Binder substitutions against a DeoR/GlpR family transcription regulator

The binder covers a surface of loops and adjoining helices on a DeoR/GlpR family DNA-binding transcription regulator from Alphaproteobacteria.

Target sequence: MARKAAGLIQPGQTILVDAGTTTAIFARELVKLSGLSVITNSLDIASTLQGAGKDVLLLGGRMAADVPATVGELTLSEIRRFRVDLCFSAPVAVHPTKGAFFYDLQEAEIAIAMAAQAPQTVILADQSKLGKTSRVQSWEAGEIGTLVTNKAAAAEQIAAFRQTGVDVVT

Starting minibinder, 84 residues: MDERDKAILSVLFEEAKKKLKKLKDPDDGDAKKVFLKQYTGPNGSQRKKFRRILKKNGYDDEEEIEEIIEALAEQLKKYLEENL

In silico complex, binder last:
Amino acid sequence: MARKAAGLIQPGQTILVDAGTTTAIFARELVKLSGLSVITNSLDIASTLQGAGKDVLLLGGRMAADVPATVGELTLSEIRRFRVDLCFSAPVAVHPTKGAFFYDLQEAEIAIAMAAQAPQTVILADQSKLGKTSRVQSWEAGEIGTLVTNKAAAAEQIAAFRQTGVDVVT
Amino acid sequence: MDERDKAILSVLFEEAKKKLKKLKDPDDGDAKKVFLKQYTGPNGSQRKKFRRILKKNGYDDEEEIEEIIEALAEQLKKYLEENL
Repeated sequence: MARKAAGLIQPGQTILVDAGTTTAIFARELVKLSGLSVITNSLDIASTLQGAGKDVLLLGGRMAADVPATVGELTLSEIRRFRVDLCFSAPVAVHPTKGAFFYDLQEAEIAIAMAAQAPQTVILADQSKLGKTSRVQSWEAGEIGTLVTNKAAAAEQIAAFRQTGVDVVT
Repeated sequence: MDERDKAILSVLFEEAKKKLKKLKDPDDGDAKKVFLKQYTGPNGSQRKKFRRILKKNGYDDEEEIEEIIEALAEQLKKYLEENL
């Protein structure tokens, strides 16, 4: 999953990456790329990339309660200053006709703000998150263009996303 | 729209038709609605992608860009209505 998502990046690009376990794993693949600039609100992602000598900007703001990431109005205002090539986001649930979802509003607000700064947003979601919903909708189904999932994803779930026009990468 | 605009619109429309023809069930109304929203919704995934393509091809006037994208969305909507 993470290796396939990293393959969507071209040399010289700037990307936005939100916080979470899935995007933290994804950051380990970003270490292998050259010529990449990364903007993130995740302390884990920033530390991983900085420790590997990569070009990373850590968005400021107040710390989230449950994850090592910045959130809130200061973080949102900083995000809006950038224009980037791609946004990578890992919502907690993705449904082919109902859209993408997060547990709480702060996470959804960050993801929405990041996606607005890129012409393309790439969703990272393993098989356990497909065909599901959660408390806060971040995107309607038609706003999802690219989904990266793992090989364990059921063929029926992959087909359901492709039937709506989503580009599914496995 | 001038001849350049019409040419790029034609290319983008053919790409949208190719994507539509890859759908397994053209009679699935819910899936078709989601597919069309990718082009007609203000934050639709394909609409955002095409806006970028136009900018890379030298379009710098936002009103002209939106006119081309709206023309594409209307052509696709009409195509879906006529071809079910």

At the start, the binder's second helix lies against target residues 140–142 and 163–165, and its third helix runs from target G142 toward P119. All structures and outcomes here are computed predictions, untested by experiment. Each design makes substitutions in the running best, initially the starting binder.

Problem: Classify the predicted effect of V34->I/S45->A on binding as increased, decreased, or unchanged.

Solution: Increased. In the binder's second helix, I34 touches target T97, A141 and T164, as valine does. In the third, A45 gives up one of serine's hydrogen bonds to target G142, keeps the one between backbones, and now rests against E143 and I144. Closer nonpolar packing may explain the gain, though neither substitution is tested alone. Both carry forward.

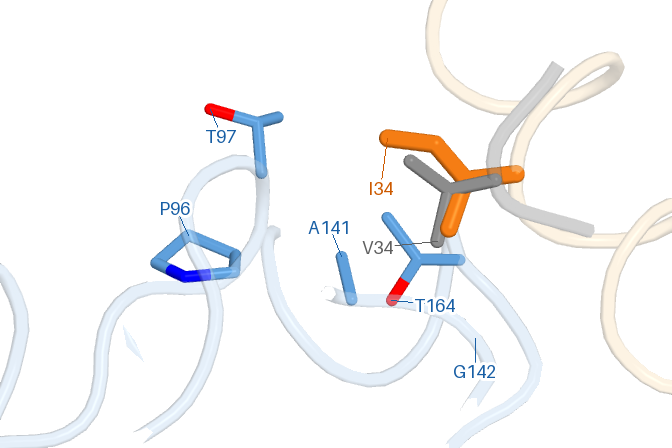
V34->I near target T97, A141 and T164, with the old side chain gray, the new one orange and target residues blue. These views use one predicted model apiece and draw its polar contacts as dashes; some don't hold up in repeat predictions, and the text doesn't count them.

Problem: Is D27->K/A45->S predicted to weaken the interaction between binder and target?

Solution: Yes, it weakens the modelled interaction. Neither aspartate nor lysine at binder loop position 27 makes lasting contact with the target. Serine at 45 recovers its extra hydrogen bond to target G142 but loses the packing against E143 and I144, suggesting that the packing is worth more. Neither substitution is kept.

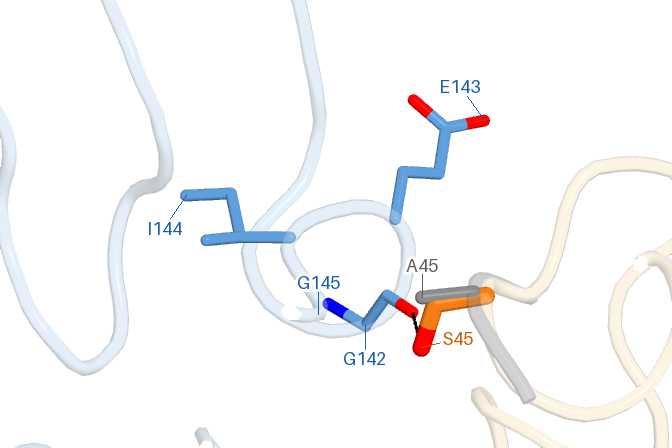
A45->S beside target G142, E143 and I144.

Problem: True or false: the K19->N/N43->H design would outperform the running best in predicted binding.

Solution: False, it would fall far behind. In the running best, K19 in the first helix bonds to the target's G165 backbone and pairs with D167, while binder loop residue N43 touches target E143. Asparagine may be too short to stand in for lysine, but the design cannot be placed reliably on the target, so the cause stays open.

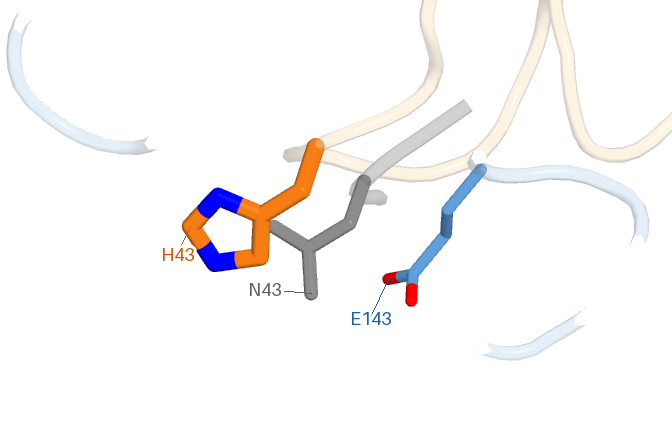
N43->H beside target E143.

Problem: In which direction does L23->S/A45->Q push predicted binding?

Solution: Sharply downward, leaving no dependable bound arrangement. Serine removes the binder loop leucine that leans on target Q163, and glutamine adds bulk where the binder's backbone meets target G142. Lost packing, crowding or both could be responsible.

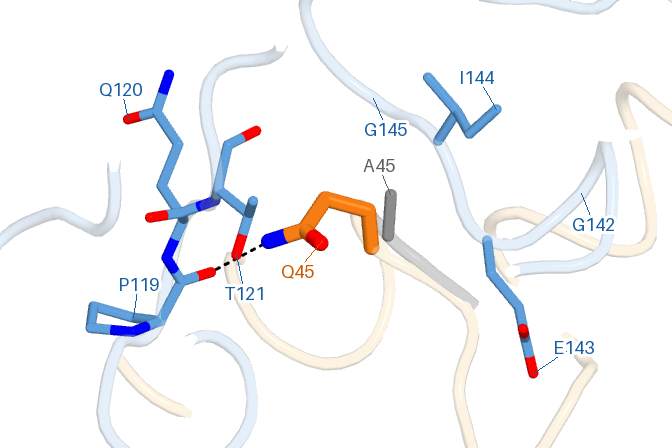
A45->Q among target P119, T121 and G142 through G145.

Problem: Would I34->M/K49->Q be expected to hurt the binder's grip?

Solution: Yes, severely. Binder I34 normally nestles against target T97, A141 and T164, whereas K49, in the binder's third helix, only grazes target P119. Flexible methionine may fit less well than branched isoleucine, but the new complex is too uncertain to show this, and the two effects cannot be separated.

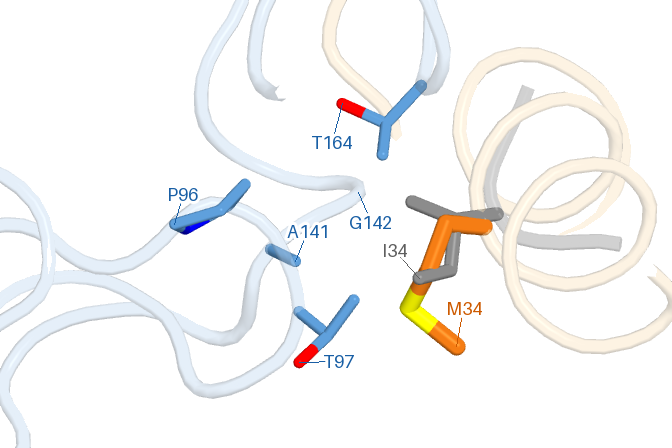
I34->M near target T97, A141 and T164.

Problem: Classify the effect of A45->V on computed binding as increased, decreased, or unchanged.

Solution: Greatly decreased, with no trustworthy placement of the binder. Binder A45 sits close enough to target G142 for their backbones to hydrogen bond. Valine branches right beside the backbone and probably prevents that approach. This lone substitution suggests that being nonpolar is not enough here: the side chain must also be small.

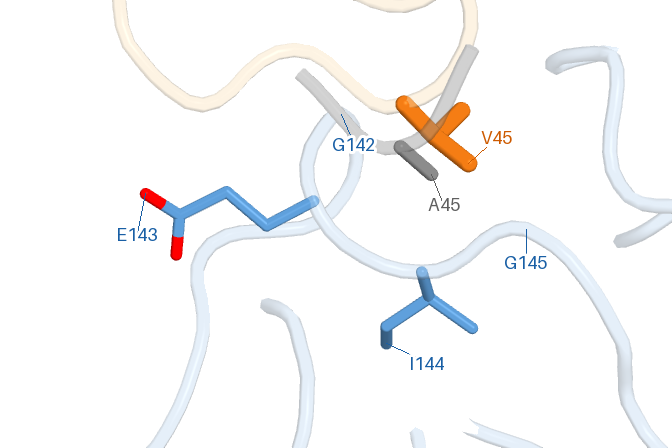
A45->V beside target G142 through G145.

Problem: Does K37->F/A45->G weaken the modelled interaction?

Solution: Yes, it does. In the binder's second helix, F37 exchanges lysine's salt bridge to target E140 for contact with G142. Binder G45 retains the backbone bond but has no methyl group to set against target E143 and I144, and binder K48 loses its bond to target A118. Glycine may be too small or flexible, although F37 could share the blame.

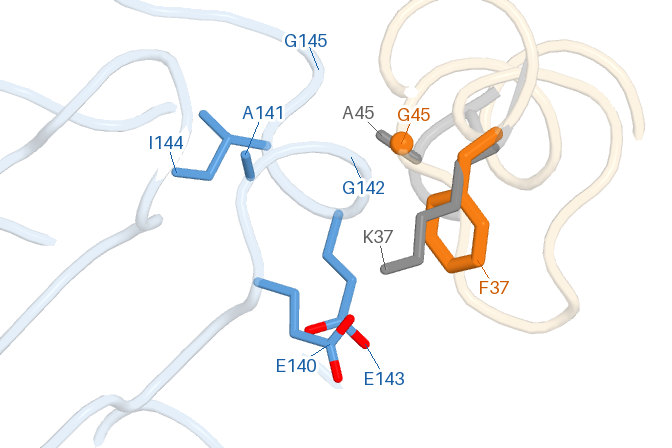
K37->F/A45->G along target E140 through G145.

Problem: True or false: N43->R is predicted to bind better than the running best.

Solution: False, the two would roughly tie. Arginine in this binder loop keeps the contact with target E143 and adds a salt bridge to it, while the bridge from binder K37 to target E140 disappears. One charge pair may simply offset the other. The binder keeps N43.

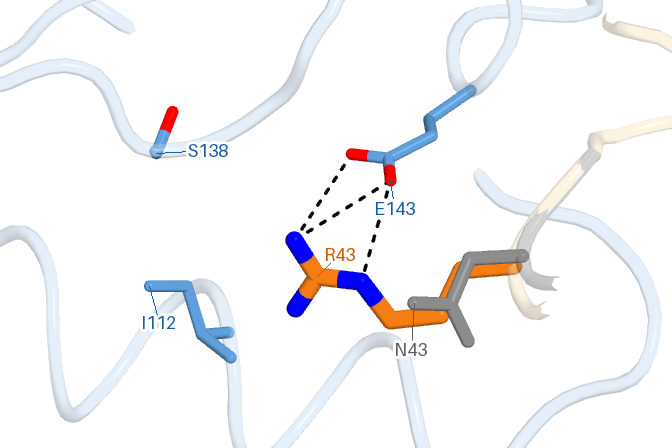
N43->R with target I112, S138 and E143.

Problem: In which direction does A31->N/K48->Y push modelled binding?

Solution: Steeply downward, and no reliable complex emerges. In the running best, second-helix A31 touches target Q163, and third-helix K48 hydrogen bonds to the backbone of target A115 and A118. Lysine suits the exposed carbonyl oxygens at a helix end, and rigid tyrosine probably cannot copy it. Asparagine may also crowd target Q163.

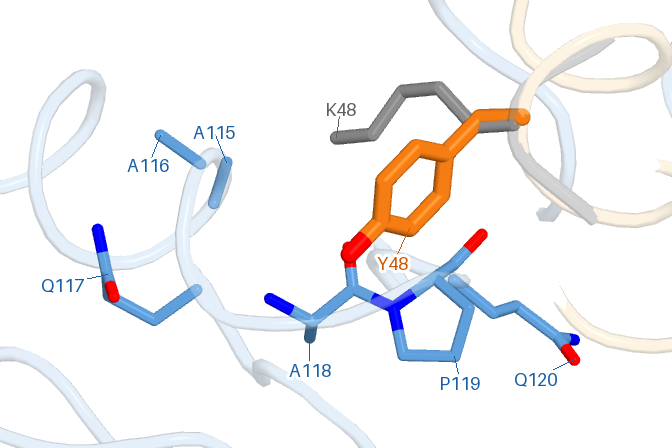
K48->Y laid onto the earlier design's pose, near target A115 through Q120.

Problem: Would I34->T hurt the binder's predicted grip?

Solution: Yes, it would weaken it. Threonine still touches target A141 and T164 but no longer reaches T97. Binder K37 also loses target E140, and binder A45 loses target I144. Since similarly sized valine does reach T97, threonine's polarity may matter as well as its size.

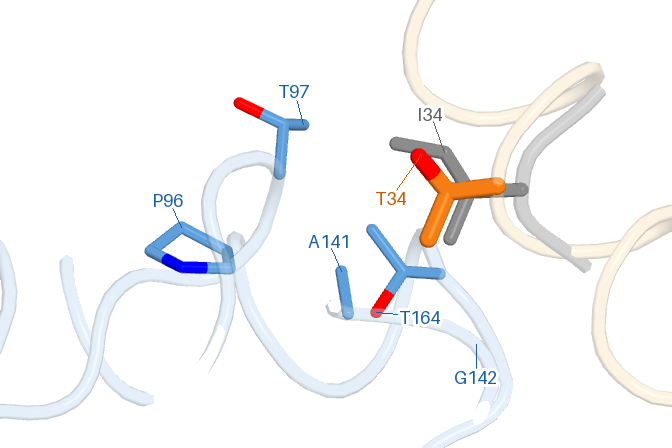
I34->T near target T97, A141 and T164.

Problem: Classify the predicted effect of K37->E/R52->Q on binding as increased, decreased, or unchanged.

Solution: Essentially unchanged. Binder E37 loses the salt bridge to target E140, while third-helix Q52 touches target P119 as arginine does. Binder K19 and K48 lose their bonds to the target backbone, but binder Q46 bonds to target G165 and binder K49 pairs with target D167, perhaps compensating. Neither substitution is kept.

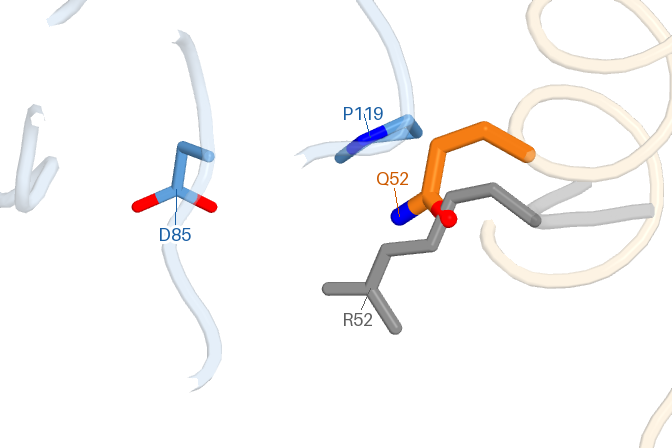
R52->Q near target D85 and P119.

Problem: Does A31->G/Q38->S weaken the computed interaction?

Solution: Yes, it does. Both lie in the binder's second helix. Glycine only brushes target Q163 and T164, and serine keeps contact with G142 but loses glutamine's bonds to the I144 and T164 backbones. Binder K24 and D25 also let go of target Q163. Either shortened side chain could account for the decline.

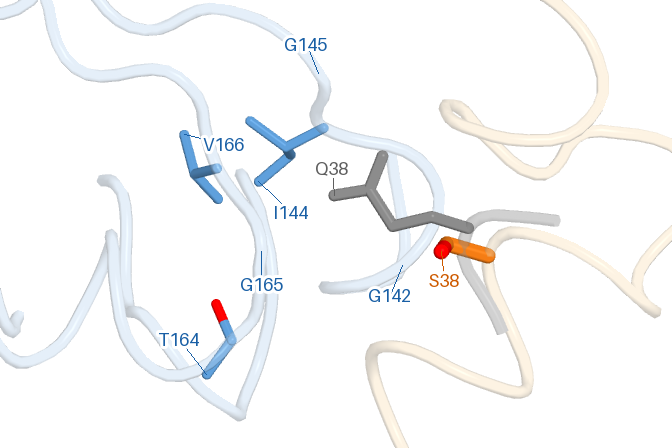
Q38->S among target G142, I144, T164 and G165.

Problem: True or false: K19->R would outperform the running best in modelled binding.

Solution: True, it would. Arginine keeps the bond to the target's G165 backbone but drops the salt bridge to D167. Binder Q38 shifts a hydrogen bond from target T164 to G165 and settles against it, while binder K37 loses target E140. The contacts give no clear explanation, though better seating around G165 may help. R19 carries forward.

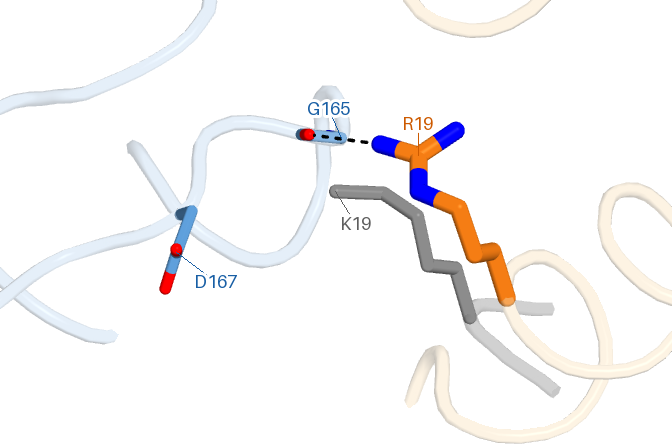
K19->R near target G165 and D167.

Problem: In which direction does R52->F/K56->D push predicted binding?

Solution: Upward. In the binder's third helix, R52 pairs with target D85 and touches P119. Phenylalanine gives up that pair and spreads its ring across R83, Q117, A118 and P119. Binder position 56, previously without lasting contact, now forms a salt bridge with target R83. Broader packing and complementary charge may both contribute, and both substitutions carry forward.

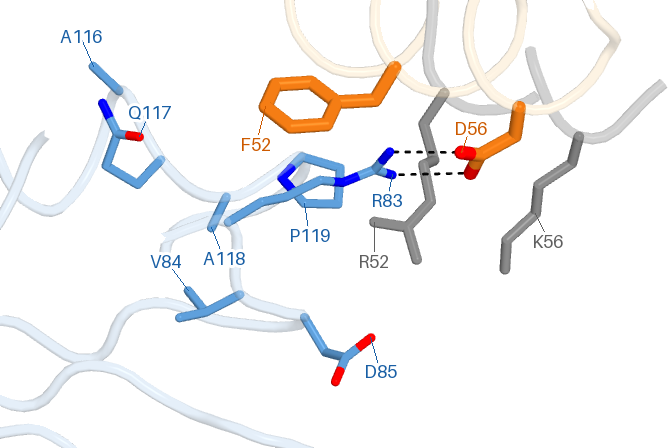
R52->F/K56->D near target R83, D85 and Q117 through P119.

Problem: Would F35->V/Q38->Y be expected to hurt the binder's grip?

Solution: Yes, badly. In the binder's second helix, V35 still touches target T164 but loses the backbone bond to it and the contact with G165. Binder Y38 bonds to target G165 and reaches G145, but no longer bonds to I144. Binder K24 and D25 release target Q163, suggesting that together the substitutions unseat the neighboring loop.

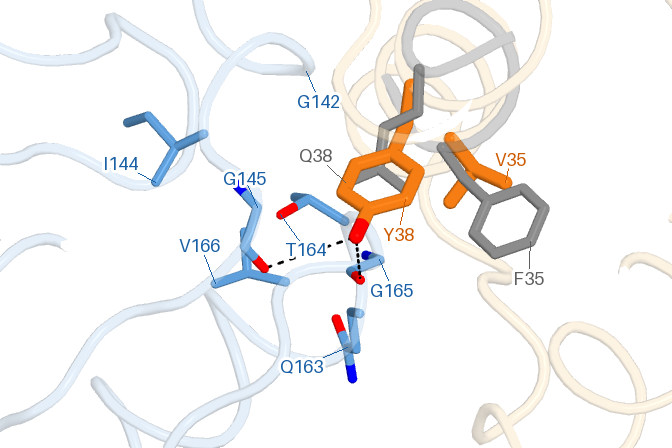
F35->V/Q38->Y among target G142, I144, T164 and G165.

Problem: Classify the effect of Q38->T on modelled binding as increased, decreased, or unchanged.

Solution: Decreased. Threonine touches only target G142, losing the hydrogen bonds to I144 and G165, and binder F35 loses its backbone bond to target T164. Glutamine's length and amide seem necessary to bridge these two target loops.

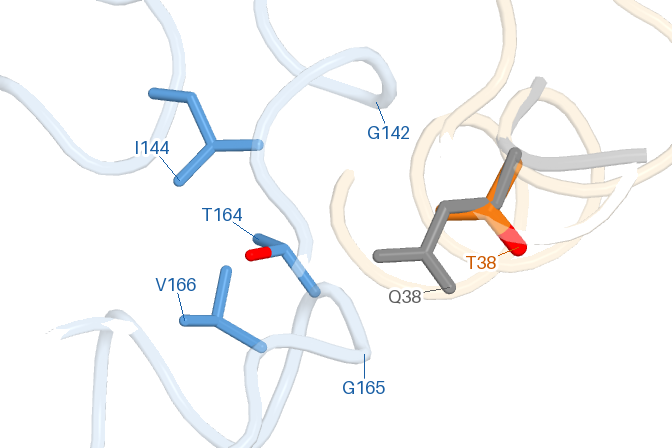
Q38->T among target G142, I144 and G165.

Problem: Does R19->Q/Q38->E weaken the predicted interaction?

Solution: Yes, drastically, leaving the binder's position uncertain. Both original side chains bond to the target's G165 backbone. Glutamine at 19 may lack the reach, while charged glutamate at 38 cannot donate hydrogen bonds to carbonyl oxygens. Either could be the cause.

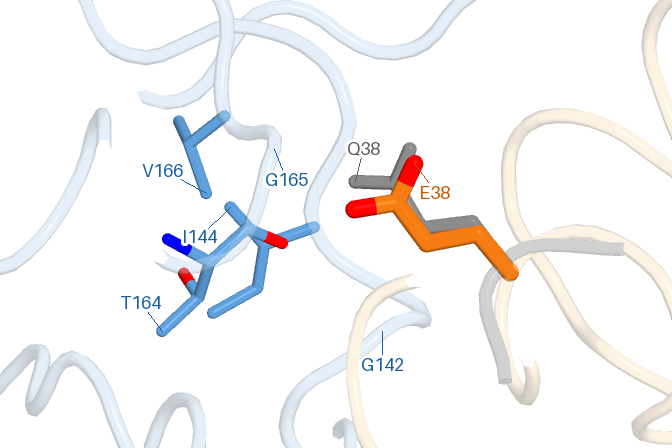
Q38->E among target G142, I144 and G165.

Problem: True or false: L23->Y/F52->M is expected to bind better than the running best.

Solution: False, it would do far worse. Binder Y23 leaves target Q163 for R162 and D167, and binder K24 and D25 lose their bonds to target Q163. Binder M52 keeps target R83 and P119 but misses Q117 and A118. A displaced loop and reduced packing may both matter.

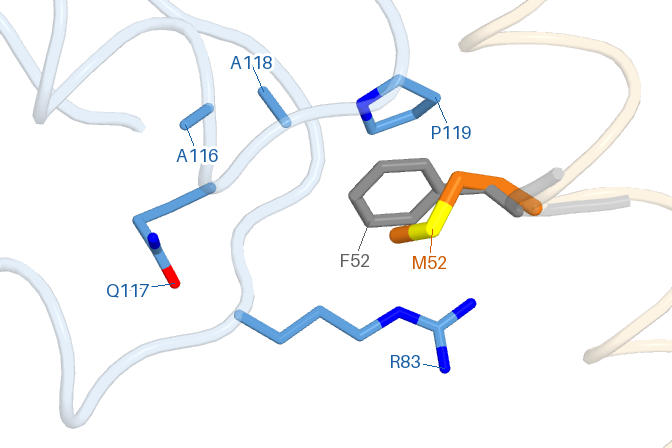
F52->M near target R83 and Q117 through P119.

The best design overall carries K19->R/V34->I/S45->A/R52->F/K56->D. It is predicted to bind far better than the start, with a confidently modelled interface.

Final sequence: MDERDKAILSVLFEEAKKRLKKLKDPDDGDAKKIFLKQYTGPNGAQRKKFRFILKDNGYDDEEEIEEIIEALAEQLKKYLEENL

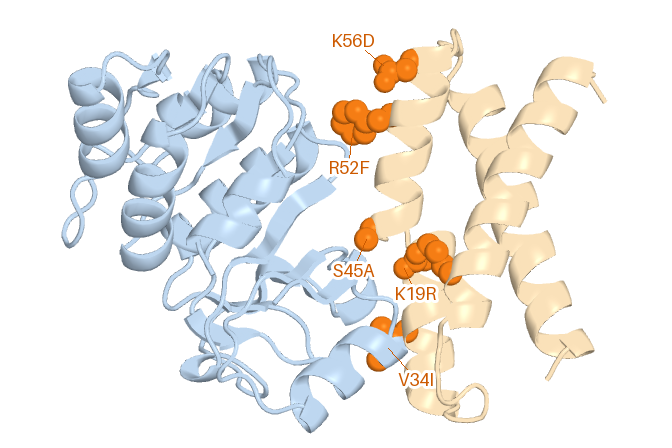
The final complex, with the target pale blue, the binder pale orange and side chains that differ from the start as orange spheres.

The predictions favor a binder that hydrogen bonds to this target's exposed backbone: arginine at 19 for target G165, glutamine at 38 for I144 and G165, and lysine at 48 for A115 and A118. Around these they favor closely fitted nonpolar side chains, with isoleucine at 34, alanine at 45 and phenylalanine at 52, the last accompanied by aspartate at 56 facing target R83. Binder L23, A31 and F35 appear worth keeping against target residues 163–165, though none is tested alone. Salt bridges from binder positions 37 and 43 seem to matter less. The predictions disfavor replacing alanine at 45 with anything larger or smaller, shortening the side chain at 38, or making position 34 polar.